Side-chain replacements in a nanobody directed at a beetle ferroxidase

The target was a ferroxidase from Tenebrionidae, with the sequence: MFAFRSFFRAGRALAPFAHFRHLHSCTIQVLRAPNVQNSANLVFRLCSTQPLEVDASTFEKACDETLESLTEYFEQIVEEADNLKTADVAYTSGVLTVNLGPEYGTYVINRQSPNRQIWLSSPVSGPKRYDFVVRDQSWVYKHDGRTLHRLLQDEISRIVKIDVNFADCSYGKL

The starting nanobody, numbered sequentially along its chain, was: QVQLVESGGGLVQVGGSLRLSCVVSGSISSDDTMGWYRQAPGKRREMVADILSPDMTNYAGSVKGRFTISRDNAKKTSYLQMNNVKPEDTGVYYCRLYGDDEYWGQGTQVTVSS

A model of the two together, with the target as the first chain:
Amino acid sequence: MFAFRSFFRAGRALAPFAHFRHLHSCTIQVLRAPNVQNSANLVFRLCSTQPLEVDASTFEKACDETLESLTEYFEQIVEEADNLKTADVAYTSGVLTVNLGPEYGTYVINRQSPNRQIWLSSPVSGPKRYDFVVRDQSWVYKHDGRTLHRLLQDEISRIVKIDVNFADCSYGKL
Amino acid sequence: QVQLVESGGGLVQVGGSLRLSCVVSGSISSDDTMGWYRQAPGKRREMVADILSPDMTNYAGSVKGRFTISRDNAKKTSYLQMNNVKPEDTGVYYCRLYGDDEYWGQGTQVTVSS
């Protein structure tokens, strides 16, 4: 009986990737067992907040929707932004390329199906690889717990001279 | 266990050149990105250059055309060639290896003297 894991709005029992602090405070140490292999596994499980691995079908659907909505939004942004005279947006074969001109550079956001990730190349902050966290319905960078859309919100808003809100995109959690 | 060791930092005159090296100990994949970041006094650490493959490099606007990143996968080494250095290039330069996990070096100081 495992219906308890279905309800995010109220808080999933699923450990947040970086997001349930009481799960991150894994102060319980059960390393008293003499079996080193079992002890390492037990400690790892008790201290881990690993998300469930996303299945390929869920990943592909979320990735497609994400890249499509980002493409549409970037097309709107480059059309509306007065300071982006030579910008271009292209989306082919799972690769979204947002050329903001020679001054601001190019963002590349692409599907990486073997890893079940979205990979970002940012001319501002460098490369990042995002996992889809099903509980949060968002793309999360595991090293800082921030989302893809949060990064784009912060960086693009400093480049363009119009108001942007990446939260309006599919899976656009900031 | 992966460790990154930077070398080649030091004093350089304005307009001069310097080459930084970063040697990785441990396993490295050809899909891993190697990069250089820097932190000037009183500023956040900022991206300088990244390289995934010989044809996939990215640079901060402030260094484009002056700095060149390269990598030697057989030696597990990335290089940052710094040409025509300016006072604002002064700072601690950190090597980064990024793939499934992220690793940083301890940093090497570059000081540009006028």

All structures and binding changes described here are computational predictions rather than experimental observations.

The first candidate carried D50→Q in the nanobody's CDR2, and predicted binding was reduced relative to the starting design, which served as the baseline. D50 had rested against the target's P127. Glutamine removed the charge and added a methylene group, but the candidate could not be placed reliably on the target, leaving it unclear which difference mattered.

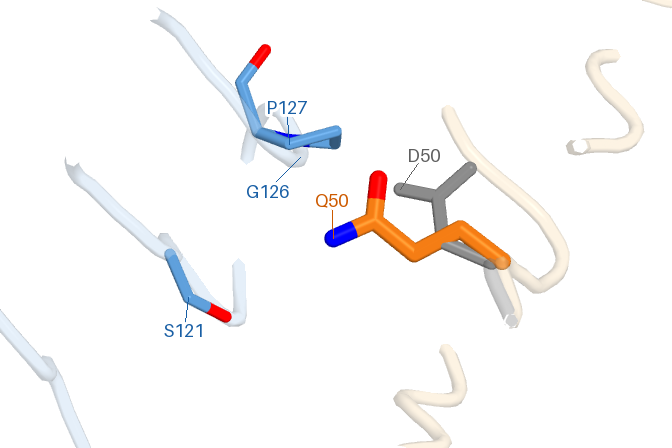
D50→Q beside target S121, G126 and P127, with the old side chain gray, the new one orange and target residues blue. The close-ups each come from a single predicted structure, whose polar contacts are dashed; a bond that most other predictions lack is treated as absent in the text.

With E102→Y in CDR3, the modelled interface deteriorated. The glutamate had only grazed target Y141 and H143. An aromatic ring might have stacked against either, but no dependable binding geometry emerged, and such faint original contacts did not explain the loss.

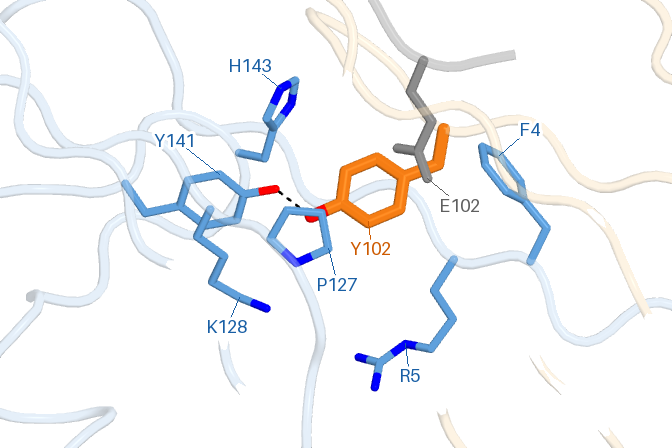
E102→Y with target P127, K128, Y141 and H143.

The CDR2 replacement D50→L also underperformed in silico. Leucine offered a hydrocarbon surface for target P127, the aspartate's neighbor, yet the position of the nanobody became uncertain. Since both a polar and a nonpolar substitute had lost ground, the site seemed to prefer the short, charged aspartate.

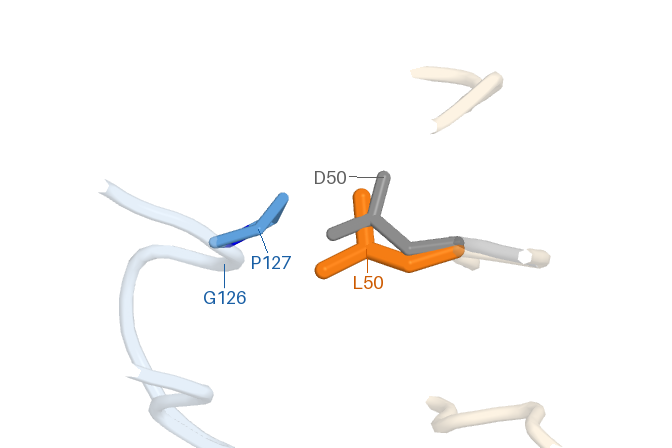
D50→L near target G126 and P127.

Combining N58→R in CDR2 with D101→E in CDR3 produced a large predicted loss. N58 had lain against target P123, whereas D101 had no consistent partner. Both side chains grew longer, one acquiring a positive charge, and no credible complex was obtained. The two effects could not be separated.

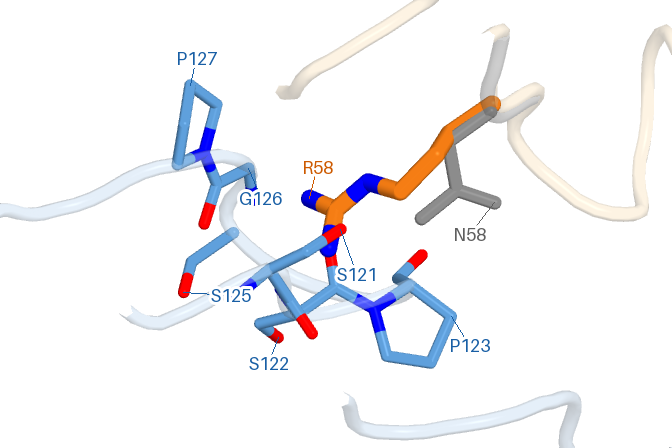
N58→R alongside target S121, P123, S125 and P127.

Predicted affinity fell when Y59→K in CDR2 was paired with G99→Y in CDR3. The original residues had made only glancing contact, Y59 with target P123 and G99 with target R129. Exchanging a ring for a charge, or a flexible glycine for a bulky residue, could have disturbed a loop, but the resulting arrangement was too uncertain to tell.

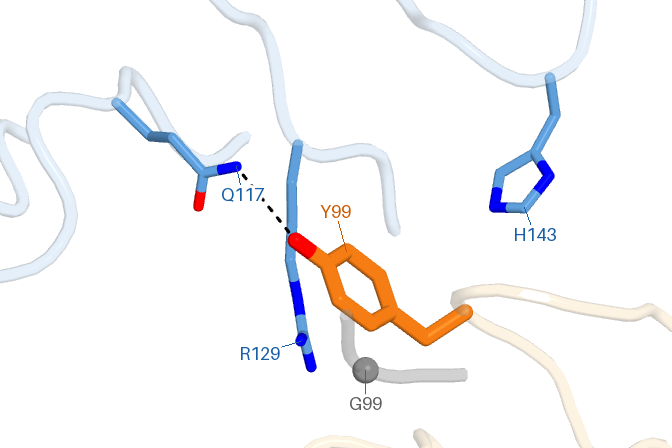
G99→Y with target Q117, R129 and H143.

N58→T, tested alone in CDR2, reduced predicted binding. Threonine is polar, like the asparagine that had met target P123, but it is shorter and branches next to the backbone. The candidate found no well-defined placement, suggesting that polarity alone was not enough here.

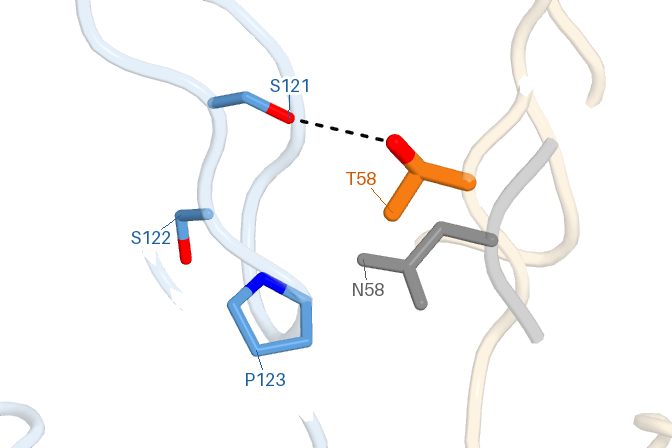
N58→T next to target S121, S122 and P123.

The modelled interface deteriorated with Y98→E in CDR3. The tyrosine had nestled among target P127, K128, R129 and Y141 and formed a hydrogen bond to the R129 backbone. Although glutamate might seem a natural partner for the two basic residues, it gave no trustworthy complex. This patch probably needed the broad face of a ring more than a complementary charge.

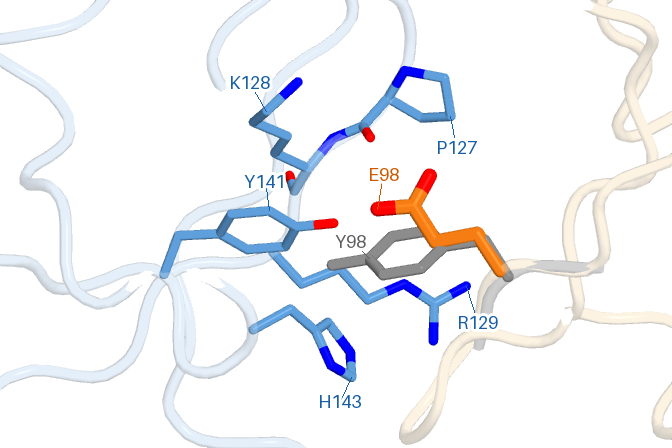
Y98→E among target P127, K128, R129 and Y141.

For D100→S in CDR3, predicted affinity fell sharply. The aspartate had only brushed target R129, K142 and H143, and with serine the binding geometry was unresolved. Charges attract without close contact, so the carboxylate may have contributed more beside this basic patch than its light contacts implied.

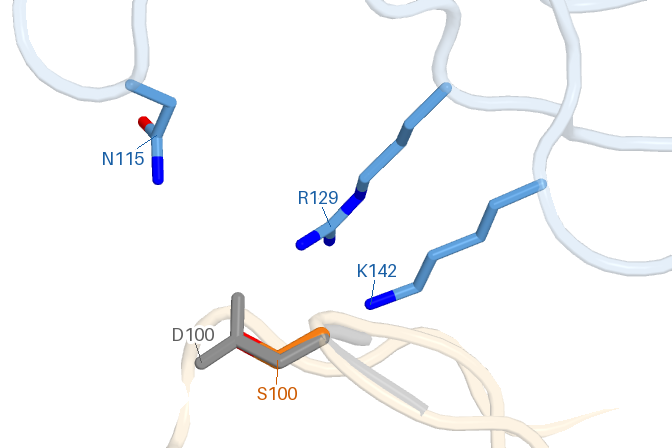
D100→S with target N115, R129 and K142.

The next candidate joined D32→L in CDR1 to M56→I in CDR2, and predicted binding was improved. L32 merely skimmed target R129, as the aspartate had. M56 had lacked a steady partner, but I56 settled against target V95 and N110, a plausible seat for a compact, branched hydrophobic group. Elsewhere, nanobody D31 and T33 gained hydrogen bonds to target N115 and R129, respectively, and nanobody L52 came to rest on target S121. The new contacts made I56 an appealing explanation, but neither replacement was tested alone. Both were carried into the new baseline.

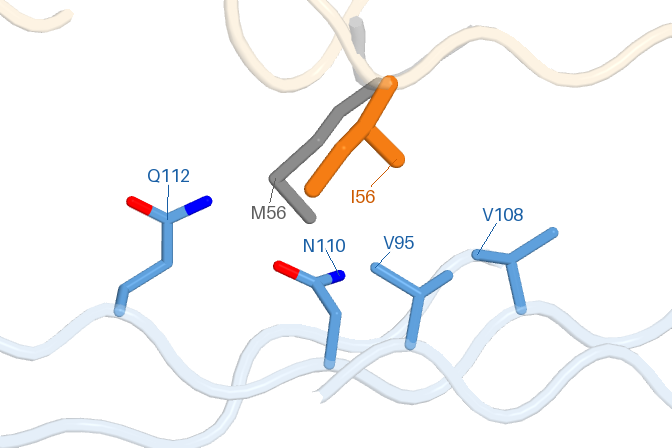
M56→I beside target V95, V108, N110 and Q112.

On this background, N58→T was tried again and brought a large predicted loss. In the baseline, this CDR2 asparagine now formed hydrogen bonds to the target's T106 backbone and to S121, while fitting against V108 and S121. The threonine candidate could not be positioned with any certainty. An amide can donate and accept hydrogen bonds at a reach that threonine's hydroxyl lacks, which may explain why the same replacement cost more once N58 was so closely engaged.

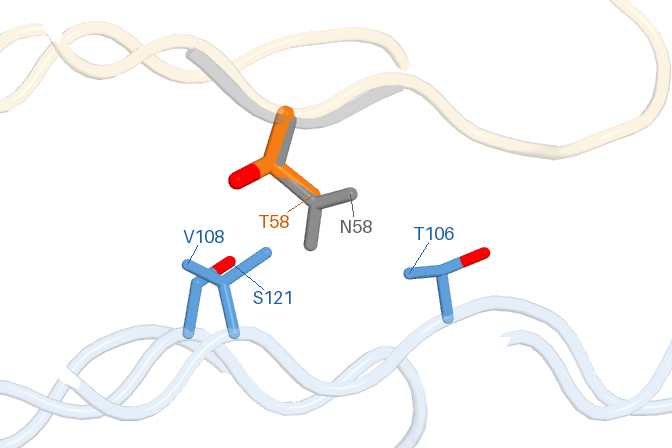
N58→T with target T106, V108 and S121.

N58→G likewise underperformed in silico by a wide margin. Glycine left no side chain to meet target T106, V108 or S121, and no stable placement was found. Together with the threonine results, this suggested that the asparagine made a contribution of its own, beyond simply being small enough to fit.

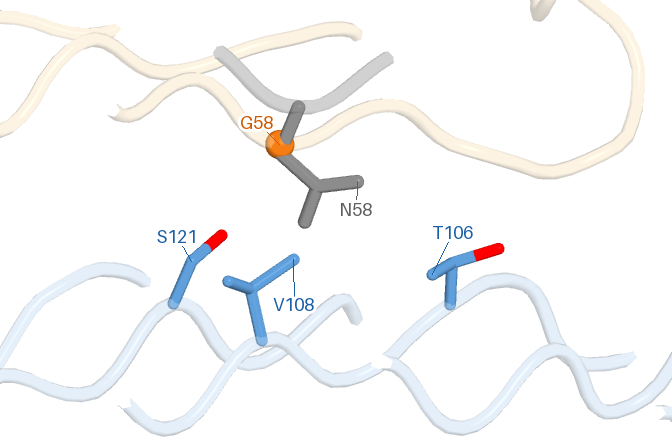
N58→G opposite target T106, V108 and S121.

Y98→F in CDR3 gave a predicted gain. Phenylalanine kept the ring's contacts with target P127, K128, R129 and Y141, and its backbone formed a hydrogen bond with R129. The tyrosine's hydrogen bond to target Y141 disappeared, while nanobody N58 added close contact with target T106. Set beside the glutamate result, this indicated that the ring was the useful part. The hydroxyl may not have repaid the cost of shedding its surrounding water. F98 was kept in the baseline.

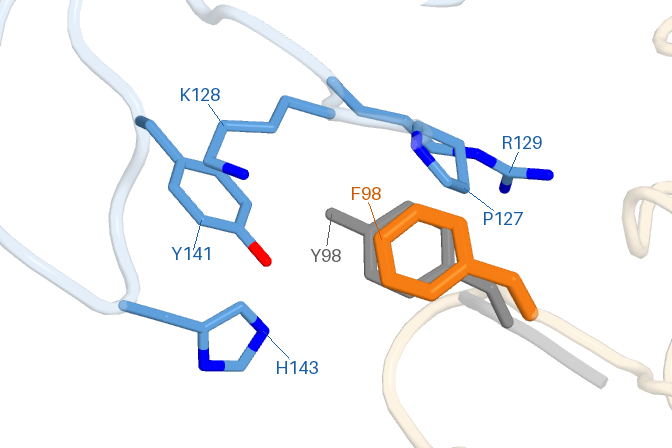
Y98→F surrounded by target P127, K128, R129 and Y141.

When D31→E in CDR1 accompanied D50→R in CDR2, the modelled interface deteriorated severely. D31 had formed a hydrogen bond to target N115 and held target R129 through both a salt bridge and a backbone hydrogen bond. D50 was by now hydrogen-bonded to target S121. Lengthening the first acid could have misaligned its partners, and arginine reversed the charge of the second while adding bulk. With no reliable structure for the pair, the loss could not be assigned to either.

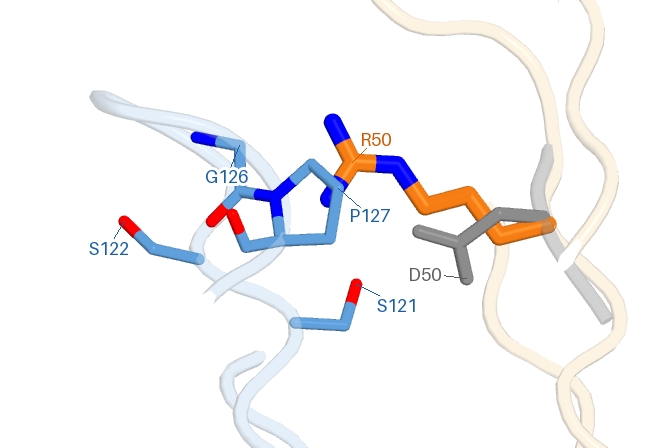
D50→R near target S121, S122, G126 and P127.

Two CDR2 replacements, D50→S and I56→Y, together reduced predicted binding greatly. The nanobody shifted on the target. S50 lay against target P127 in place of the aspartate's hydrogen bond to S121, and Y56 found no lasting partner where isoleucine had met target V95 and N110. Nanobody D31 also lost its hydrogen bond to target N115 and its backbone bond to R129, and nanobody N58 lost its close fit against target T106. The serine may have been too short or the tyrosine too bulky, and either could have displaced contacts well beyond its own position.

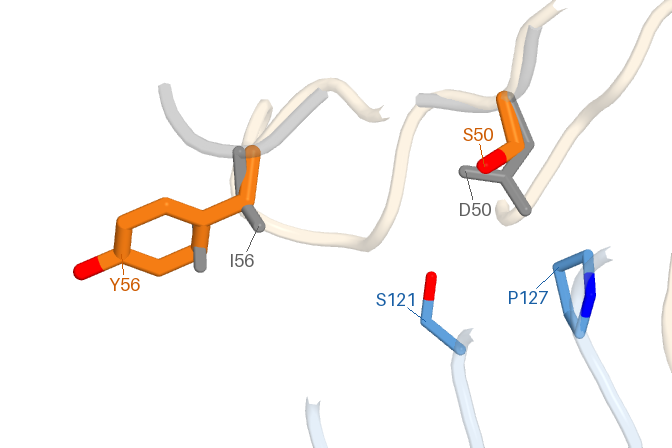
I56→Y and D50→S, shown with target S121 and P127.

With L52→M in CDR2, predicted affinity rose markedly. Leucine had touched target W119 and S121, and methionine retained both while extending to V108. The neighboring nanobody residue, S53, gained a backbone hydrogen bond to target Q112 and contact with W119. Methionine is longer and unbranched, with a polarizable sulfur that suits aromatic surfaces, so it probably followed this face of the target's strands more closely and let the loop settle. This candidate became the baseline.

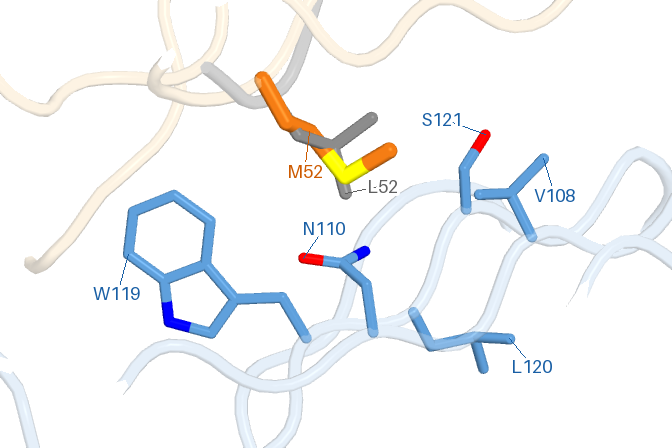
L52→M against target V108, N110, W119 and S121.

D100→G in CDR3 led to a large predicted loss. The baseline aspartate formed a salt bridge with target K142, whereas glycine made only marginal contact with target Y141 and H143. The nanobody moved, bringing its T33 and D50 against target P127 and its M52 against target L120. In exchange, M52 left target V108, and nanobody D31 gave up its hydrogen bond to target N115 and its backbone bond to R129. As with serine earlier, removing the acid was costly, which suggested that its charge helped orient the whole nanobody.

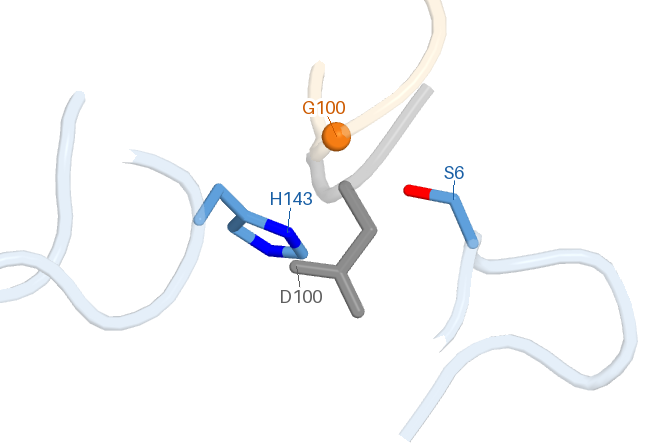
D100→G with target S6 and H143.

S53→R in CDR2 left predicted binding essentially unchanged. Serine had contacted target W119 and used its backbone to bond with target Q112. Arginine also lay against W119 and formed a hydrogen bond to Q112, so the longer, charged side chain served the same partners without evident benefit. The baseline kept its serine.

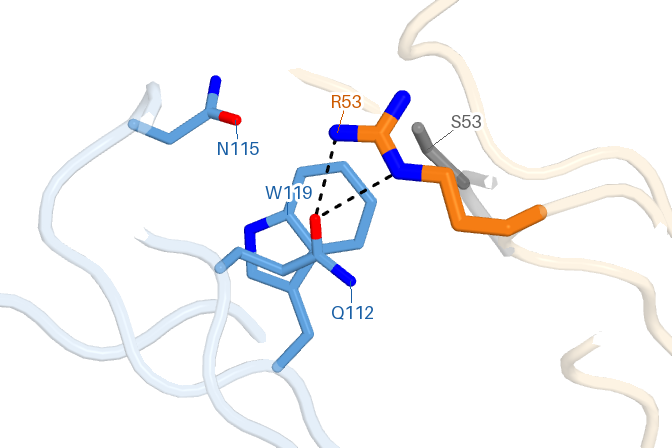
S53→R beside target Q112, N115 and W119.

The best design overall carried D32→L, L52→M, M56→I and Y98→F. It far outperformed the starting nanobody in silico, and its interface was modelled with confidence.

Its sequence was: QVQLVESGGGLVQVGGSLRLSCVVSGSISSDLTMGWYRQAPGKRREMVADIMSPDITNYAGSVKGRFTISRDNAKKTSYLQMNNVKPEDTGVYYCRLFGDDEYWGQGTQVTVSS

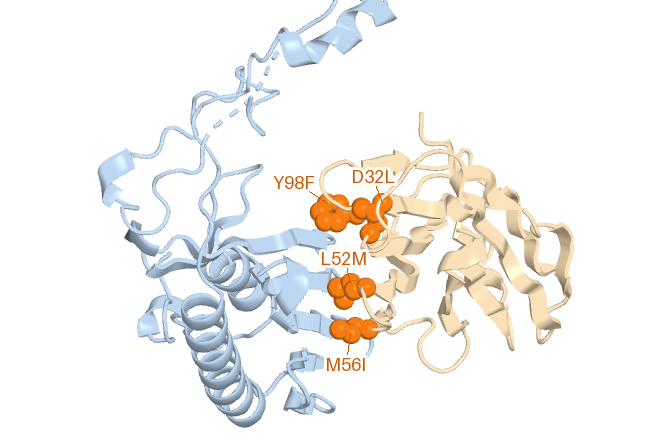
The whole final complex, with the target pale blue, the nanobody pale orange and the side chains that differ from the start shown as orange spheres.

Taken together, the predictions favored closely fitted nonpolar side chains at three nanobody positions. These were a flexible methionine at 52 across target V108, W119 and S121, a phenylalanine at 98 among target P127, K128, R129 and Y141, and an isoleucine at 56 against target V95 and N110. The isoleucine's benefit was established only jointly with L32.

Around these, the predictions favored short polar side chains on the nanobody: N58 for target T106 and S121, D50 for target S121, and the negative charge of D100 for target K142. Nanobody D31 and T33 supplied hydrogen bonds around target N115 and R129, although neither was varied alone. Position 53 accepted serine or arginine beside target Q112 and W119.

The modelled outcomes argued against trading the ring at 98 for an acid, removing the acid at 50 or 100, or exchanging the asparagine at 58. Tyrosine at 102, or at 56 or 99 as part of a pair, also brought predicted losses. On this target, the predictions favored modest adjustments of nonpolar shape that left the hydrogen bonds of D31, D50 and N58 and the salt bridge of D100 in place.